# Substitutions in a minibinder against a Corallococcus FHA domain-containing protein

The target is an FHA domain-containing protein from Corallococcus.

Target sequence: MESRSSSVHTGSLPRESVRDVLQSLRPGVKACFEKAAARYPGPQKVTVAFTLQGQGTSGFIEDEEIIDSSIPDPWFQACFVEVLHSATFSAPSGGTVRITYPFVYQPNPDAGT

Starting binder sequence: QEELEELAEDGLRIAKKYGVKLEADIETDSDKKGTLLSVLFFMSDTNGKSYADAYEELYRKFREFIRQ

Every structure here, and every judgment of whether a substitution raises, lowers or preserves binding, is computed rather than measured.

## 1. E27L and L37P

Is the candidate with binder substitutions E27L and L37P predicted to lose affinity for the target?

Yes, a large loss is predicted, with no reliable bound structure. In the parent sequence, the best design so far, binder E27 forms a salt bridge with target R26 and a hydrogen bond to target Y101. Binder L37 pairs its backbone with target V104 and rests against target V104 and Q106. Leucine lacks glutamate's charge and proline lacks a backbone NH for strand pairing, so either substitution could be responsible.

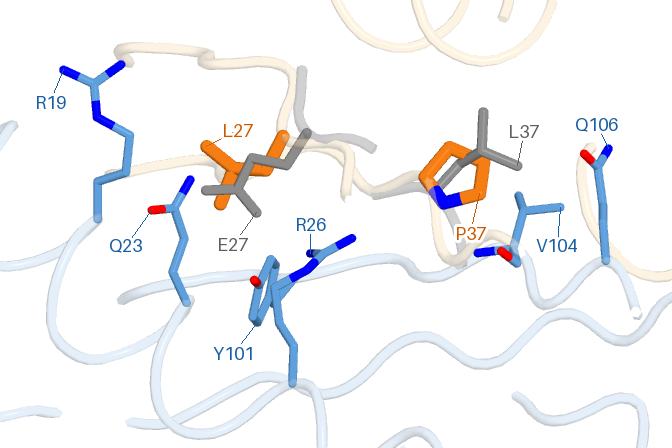
L37P and E27L near target R26, Y101, V104 and Q106, with old side chains gray, new ones orange and target residues blue. These views use one predicted model apiece and draw its polar contacts as dashes; only those that persist from model to model count as bonds in the text.

## 2. S38L

Might the S38L candidate be expected to bind the target more poorly?

Yes, much poorer binding is expected, and its placement is uncertain. Binder S38, on the second strand, hydrogen-bonds to target R26 while tucked against target Y101 and F103. Leucine removes the hydroxyl and is probably too bulky for that space.

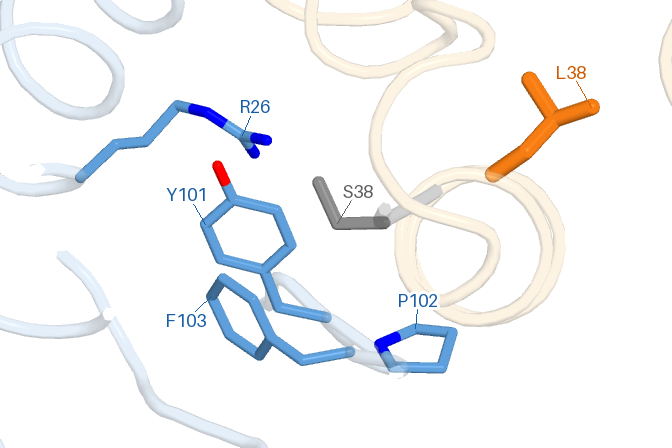
S38L overlaid on the parent's pose, with target R26, Y101, P102 and F103.

## 3. L7Q

What consequence would you predict L7Q to have for target engagement?

Probably far weaker engagement, as no convincing complex emerges. Binder L7, in the first helix, lies against target P102. Polar glutamine is presumably a poor partner for that nonpolar ring.

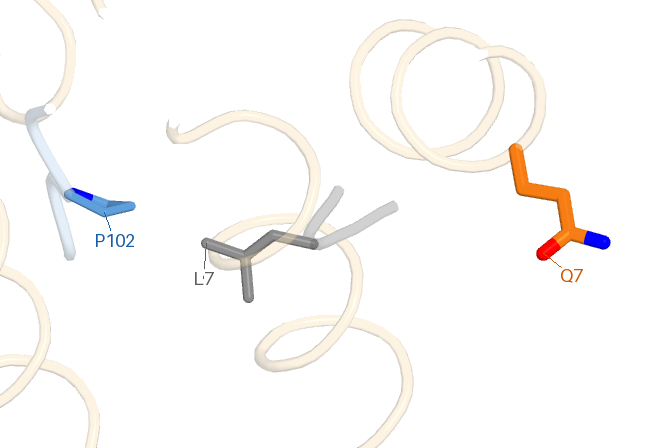
L7Q overlaid on the parent's pose, beside target P102.

## 4. D45E

Does the D45E candidate lose predicted affinity?

Yes, a great deal, leaving no dependable binding mode. Binder D45 sits in a loop without persistent target contact, and glutamate keeps its charge. The contacts do not explain this result.

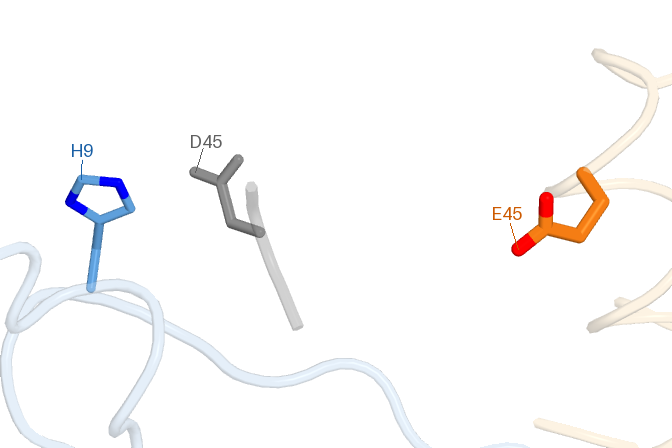
D45E overlaid on the parent's pose, with target H9.

## 5. K32E

Should poorer binding be expected from K32E?

No; predicted binding is similar, and the parent sequence stays. Binder K32, in the loop between the strands, hydrogen-bonds to target N108 through its backbone, and E32 does likewise. The charge reversal is probably tolerated because this bond needs no particular side chain.

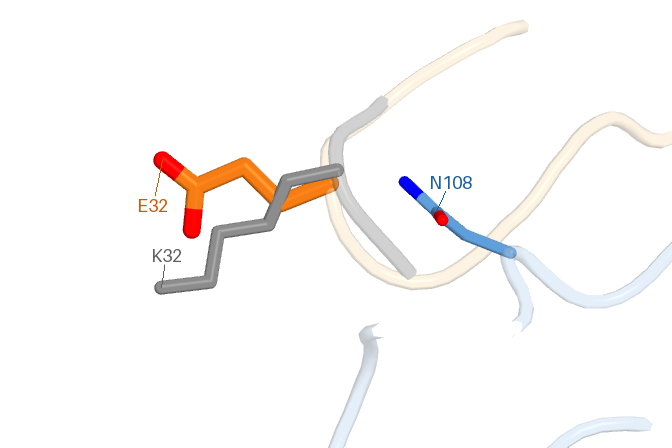
K32E beside target N108.

## 6. A24K and Q68W

How would you predict A24K and Q68W together to affect engagement?

Engagement is predicted to weaken sharply, with no trustworthy arrangement on the target. Binder A24, on the first strand, has no lasting target contact, and the binder's terminal Q68 only grazes target K45. These contacts leave the loss unexplained, and neither substitution can be singled out.

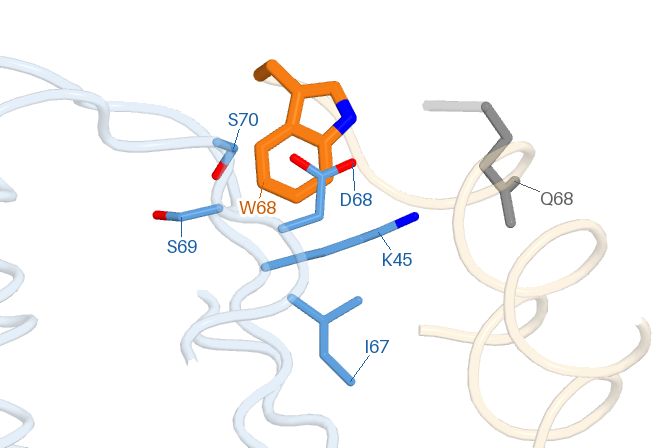
Q68W overlaid on the parent's pose, with target K45, I67, D68, S69 and S70.

## 7. E3D

Is the E3D candidate predicted to lose affinity?

No, computed affinity is preserved, though the substitution is not kept. Binder E3, in the first helix, forms a salt bridge with target K45 that the shorter aspartate does not maintain. Binder R63 also loses its packing against target I67. Neither interaction appears essential.

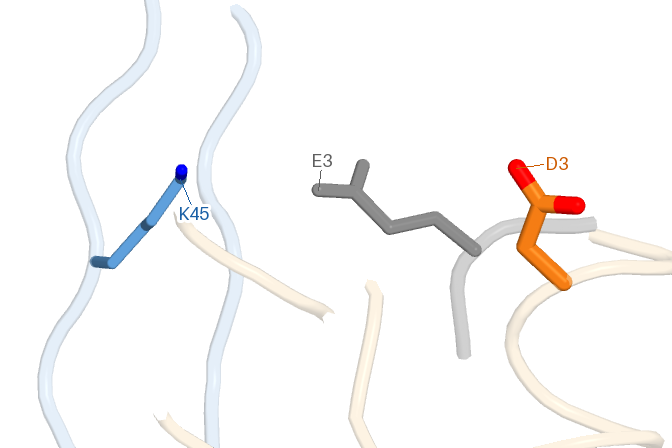
E3D with target K45.

## 8. D45Q

Might D45Q be expected to make binding poorer?

Yes, far poorer binding is expected, and the complex cannot be modelled reliably. Binder D45 has no stable target contact to account for this. Since both glutamate and glutamine fare badly, their longer side chains may disturb the loop's shape, although that is only an inference.

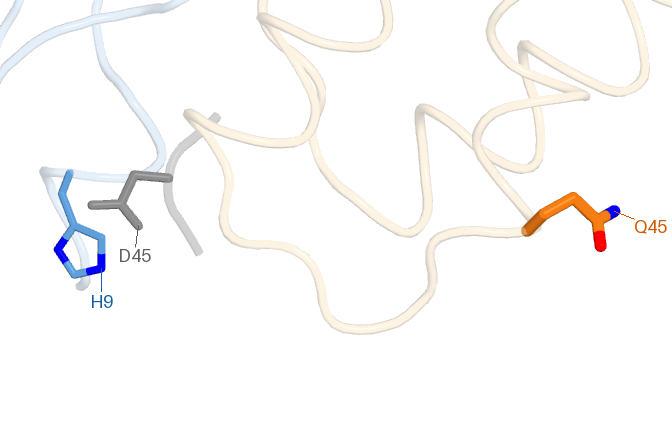
D45Q overlaid on the parent's pose, with target H9.

## 9. Y55H

What is the predicted consequence of Y55H for engagement?

Probably no change, so the parent sequence stands. Binder Y55, in the second helix, leans against target R98, and histidine keeps that contact. A smaller flat ring seems sufficient beside this arginine.

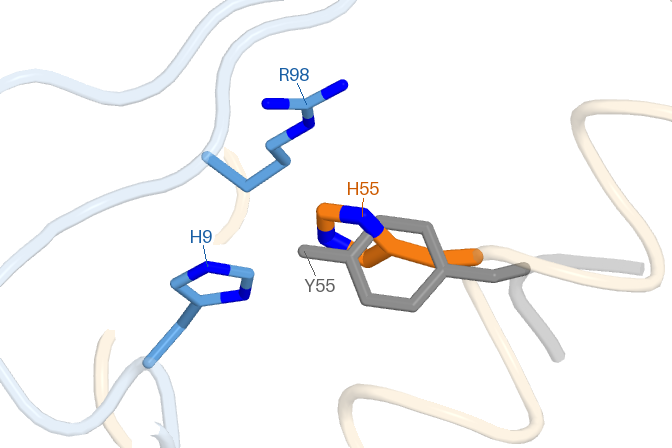
Y55H with target H9 and R98.

## 10. T28R

Does T28R cost the binder any predicted affinity?

No, modelled affinity is about the same, and T28 stays. This first-strand binder position only brushes target R26, whether it holds threonine or arginine. Binder L37 loses its packing against target V104 and Q106 in this candidate, which suggests that packing is dispensable.

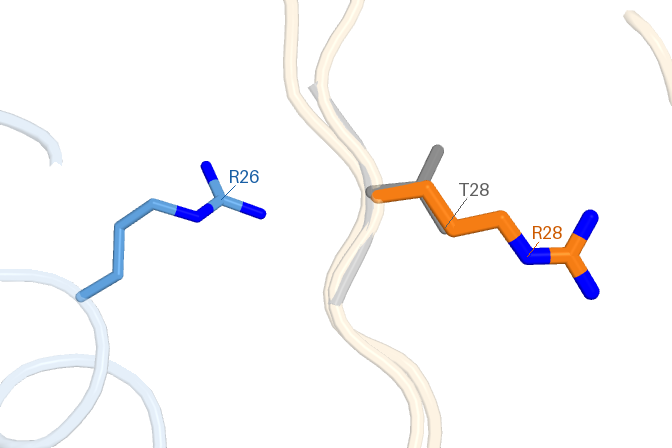
T28R near target R26.

## 11. K33H

Would you expect the K33H candidate to bind more poorly?

No; similar binding is expected, and the parent sequence is retained. The binder's loop residue K33 forms a salt bridge with target E34, touches target A111, and bonds through its backbone to target Y105 and N108. Histidine keeps only the N108 bond, so the salt bridge seems optional. Elsewhere, binder Y51 gains contact with target H9, while binder G34 loses its bond to target K30 and binder R63 its packing against target I67.

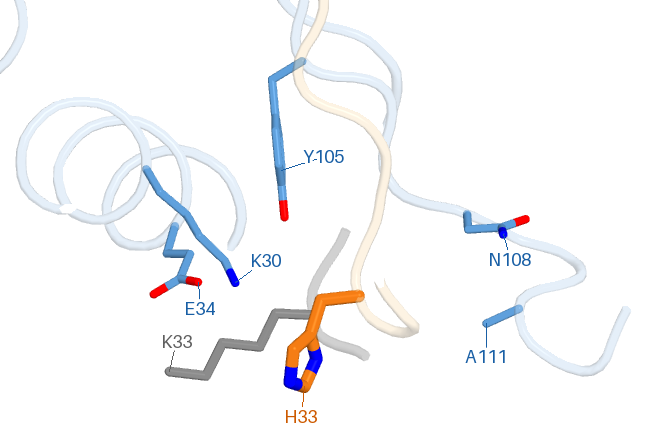
K33H with target K30, E34, Y105, N108 and A111.

## 12. Y59D

What would you predict Y59D does to engagement?

Probably nothing appreciable, and it is not carried forward. Binder Y59, in the second helix, rests against target I67, which aspartate scarcely reaches. The ring's packing apparently contributes little here.

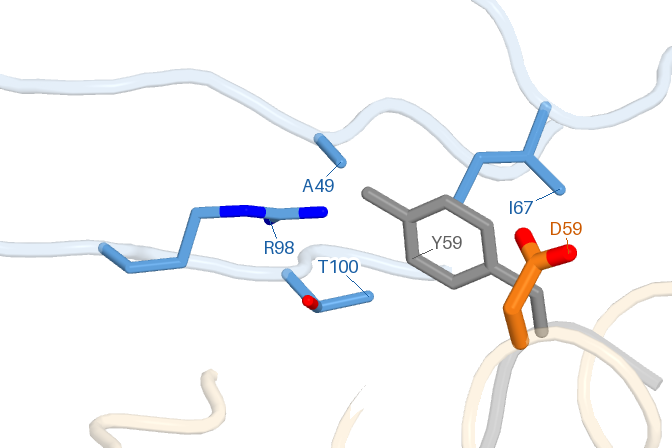
Y59D with target A49, I67, R98 and T100.

## 13. K33G

Is affinity predicted to fall with K33G?

No, predicted affinity holds, leaving the parent sequence in place. Glycine gives up the binder lysine's contacts with target E34 and A111 but retains the backbone hydrogen bonds to target Y105 and N108. This loop seems to engage mainly through its main chain.

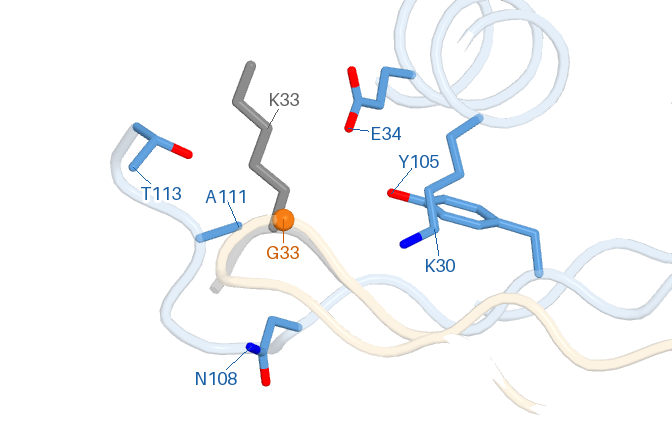
K33G with target E34, Y105, N108 and A111.

## 14. T35W

Might the T35W candidate be expected to bind less well?

Yes, much weaker binding is expected, with no settled position on the target. Binder T35 pairs its backbone with target Q106. Threonine's branched side chain favors strands, and a bulky tryptophan may upset that pairing.

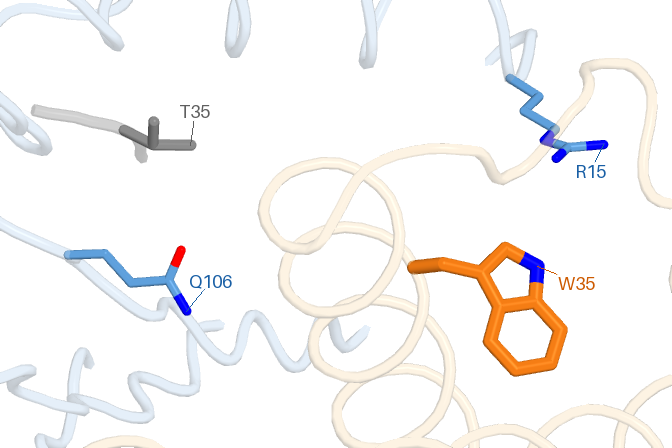
T35W overlaid on the parent's pose, with target R15 and Q106.

## 15. K33Y

How is engagement predicted to respond to K33Y?

It probably becomes far weaker; no credible complex is obtained. Losing binder K33's salt bridge to target E34 is an unlikely cause, since histidine and glycine lose it harmlessly. The larger tyrosine ring may instead displace the loop and its backbone bond to target N108.

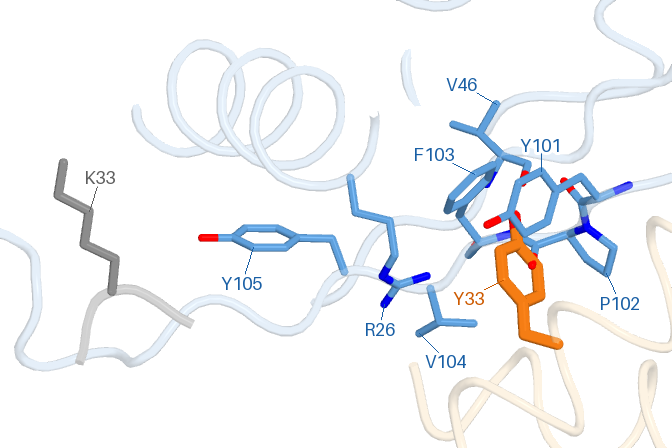
K33Y overlaid on the parent's pose, with target R26, V46 and Y101 through Y105.

## 16. F62N

Does the F62N candidate lose computed affinity?

No, it gains predicted affinity and becomes the parent sequence. Binder F62, in the second helix, lies against target T47 and T100. Asparagine gives up the T100 contact but still touches T47 and adds a hydrogen bond to it. A small amide plausibly suits this hydroxyl-bearing surface better than a phenyl ring does.

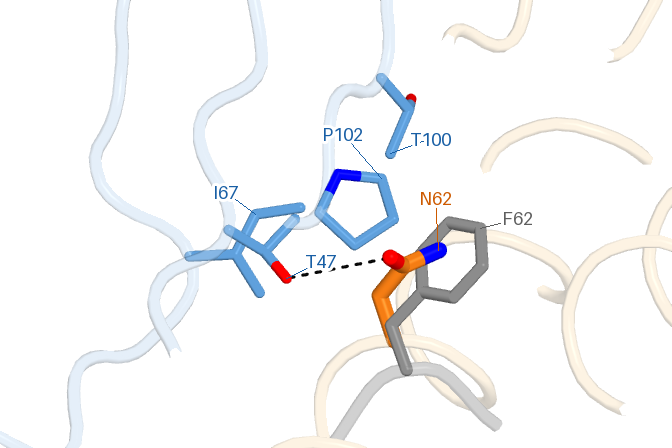
F62N with target T47, I67, T100 and P102.

## 17. Y59K

Might adding Y59K to the F62N parent sequence be expected to impair binding?

No; better binding is expected, and Y59K is carried forward. In this parent sequence, binder Y59 hydrogen-bonds to target E65 and lies against target E65 and I67. Lysine keeps the I67 contact and forms a salt bridge with E65, while binder Y55 gains contact with target A49. Complementary charge may explain why lysine helps where aspartate does not, although Y59D has a different parent.

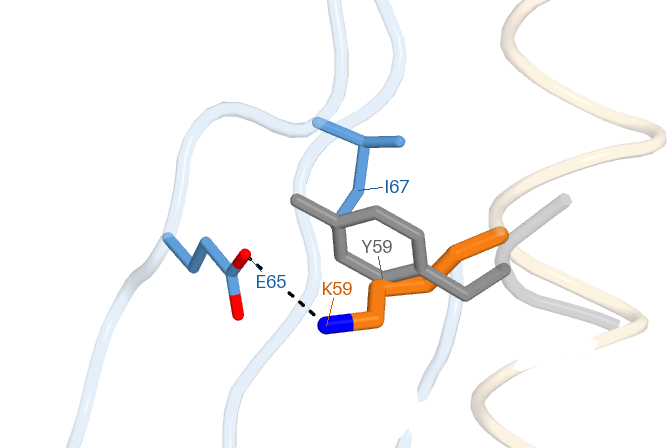
Y59K with target E65 and I67.

## 18. L37S and D45P

What do you predict for engagement when L37S and D45P are added together?

Probably stronger engagement, and both are kept. Binder S37 preserves the backbone pairing with target V104, which proline would likely disrupt, while shedding leucine's packing against target V104 and Q106. Binder P45 makes a new contact with target T96 and may stiffen its loop as glutamate and glutamine cannot. Packing is lost between binder D29 and target R26, and between binder Y55 and target A49. Neither substitution is tested alone, so the gain belongs to the pair.

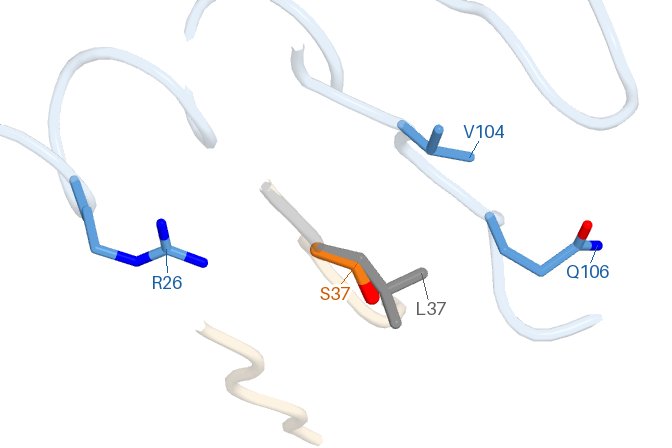
L37S with target R26, V104 and Q106.

## The resulting design and what the target favors

The best design overall carries L37S, D45P, Y59K and F62N, and is predicted to bind far better than the start, with a confidently modelled interface.

Final binder sequence: QEELEELAEDGLRIAKKYGVKLEADIETDSDKKGTLSSVLFFMSPTNGKSYADAYEELKRKNREFIRQ

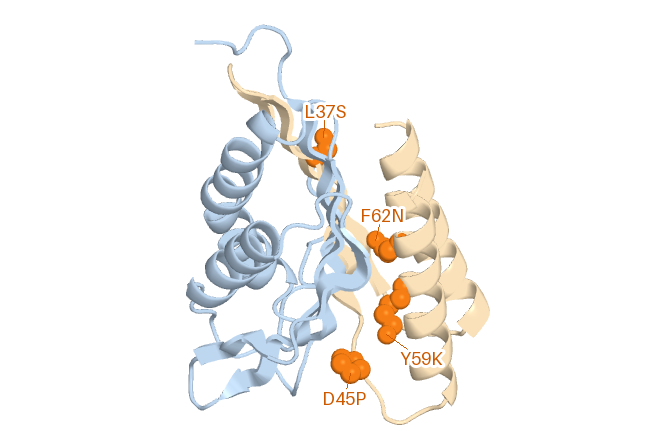
The whole final complex, with the target pale blue, the binder pale orange and side chains that differ from the start as orange spheres.

The predictions favor a binder strand whose positions 35, 37, 39, 41 and 43 pair backbones with target Q106, V104, P102, T100 and R98. Along it, binder L36, L40, F41 and F42 supply nonpolar packing, and small, polar S38 fits beside target R26. Acidic binder residues 23, 25, 27, 29 and 31 meet the target's basic R15, R19, R26 and K30. Many of these roles rest on modelled contacts alone.

On the binder's helices, the predictions favor nonpolar L7 against target P102, a small hydrogen-bonding residue at 62 for target T47, and lysine at 59 beside target I67, although its salt bridge to target E65 is absent from the final model. Serine at binder 37 and proline at 45 are favored together, while binder positions 3, 28, 32 and 55 tolerate the substitutions tried.

In the binder, the predictions argue against tryptophan at 35, leucine at 38, tyrosine at 33, glutamine at 7, and glutamate or glutamine at 45. They also disfavor E27L combined with L37P, and A24K combined with Q68W.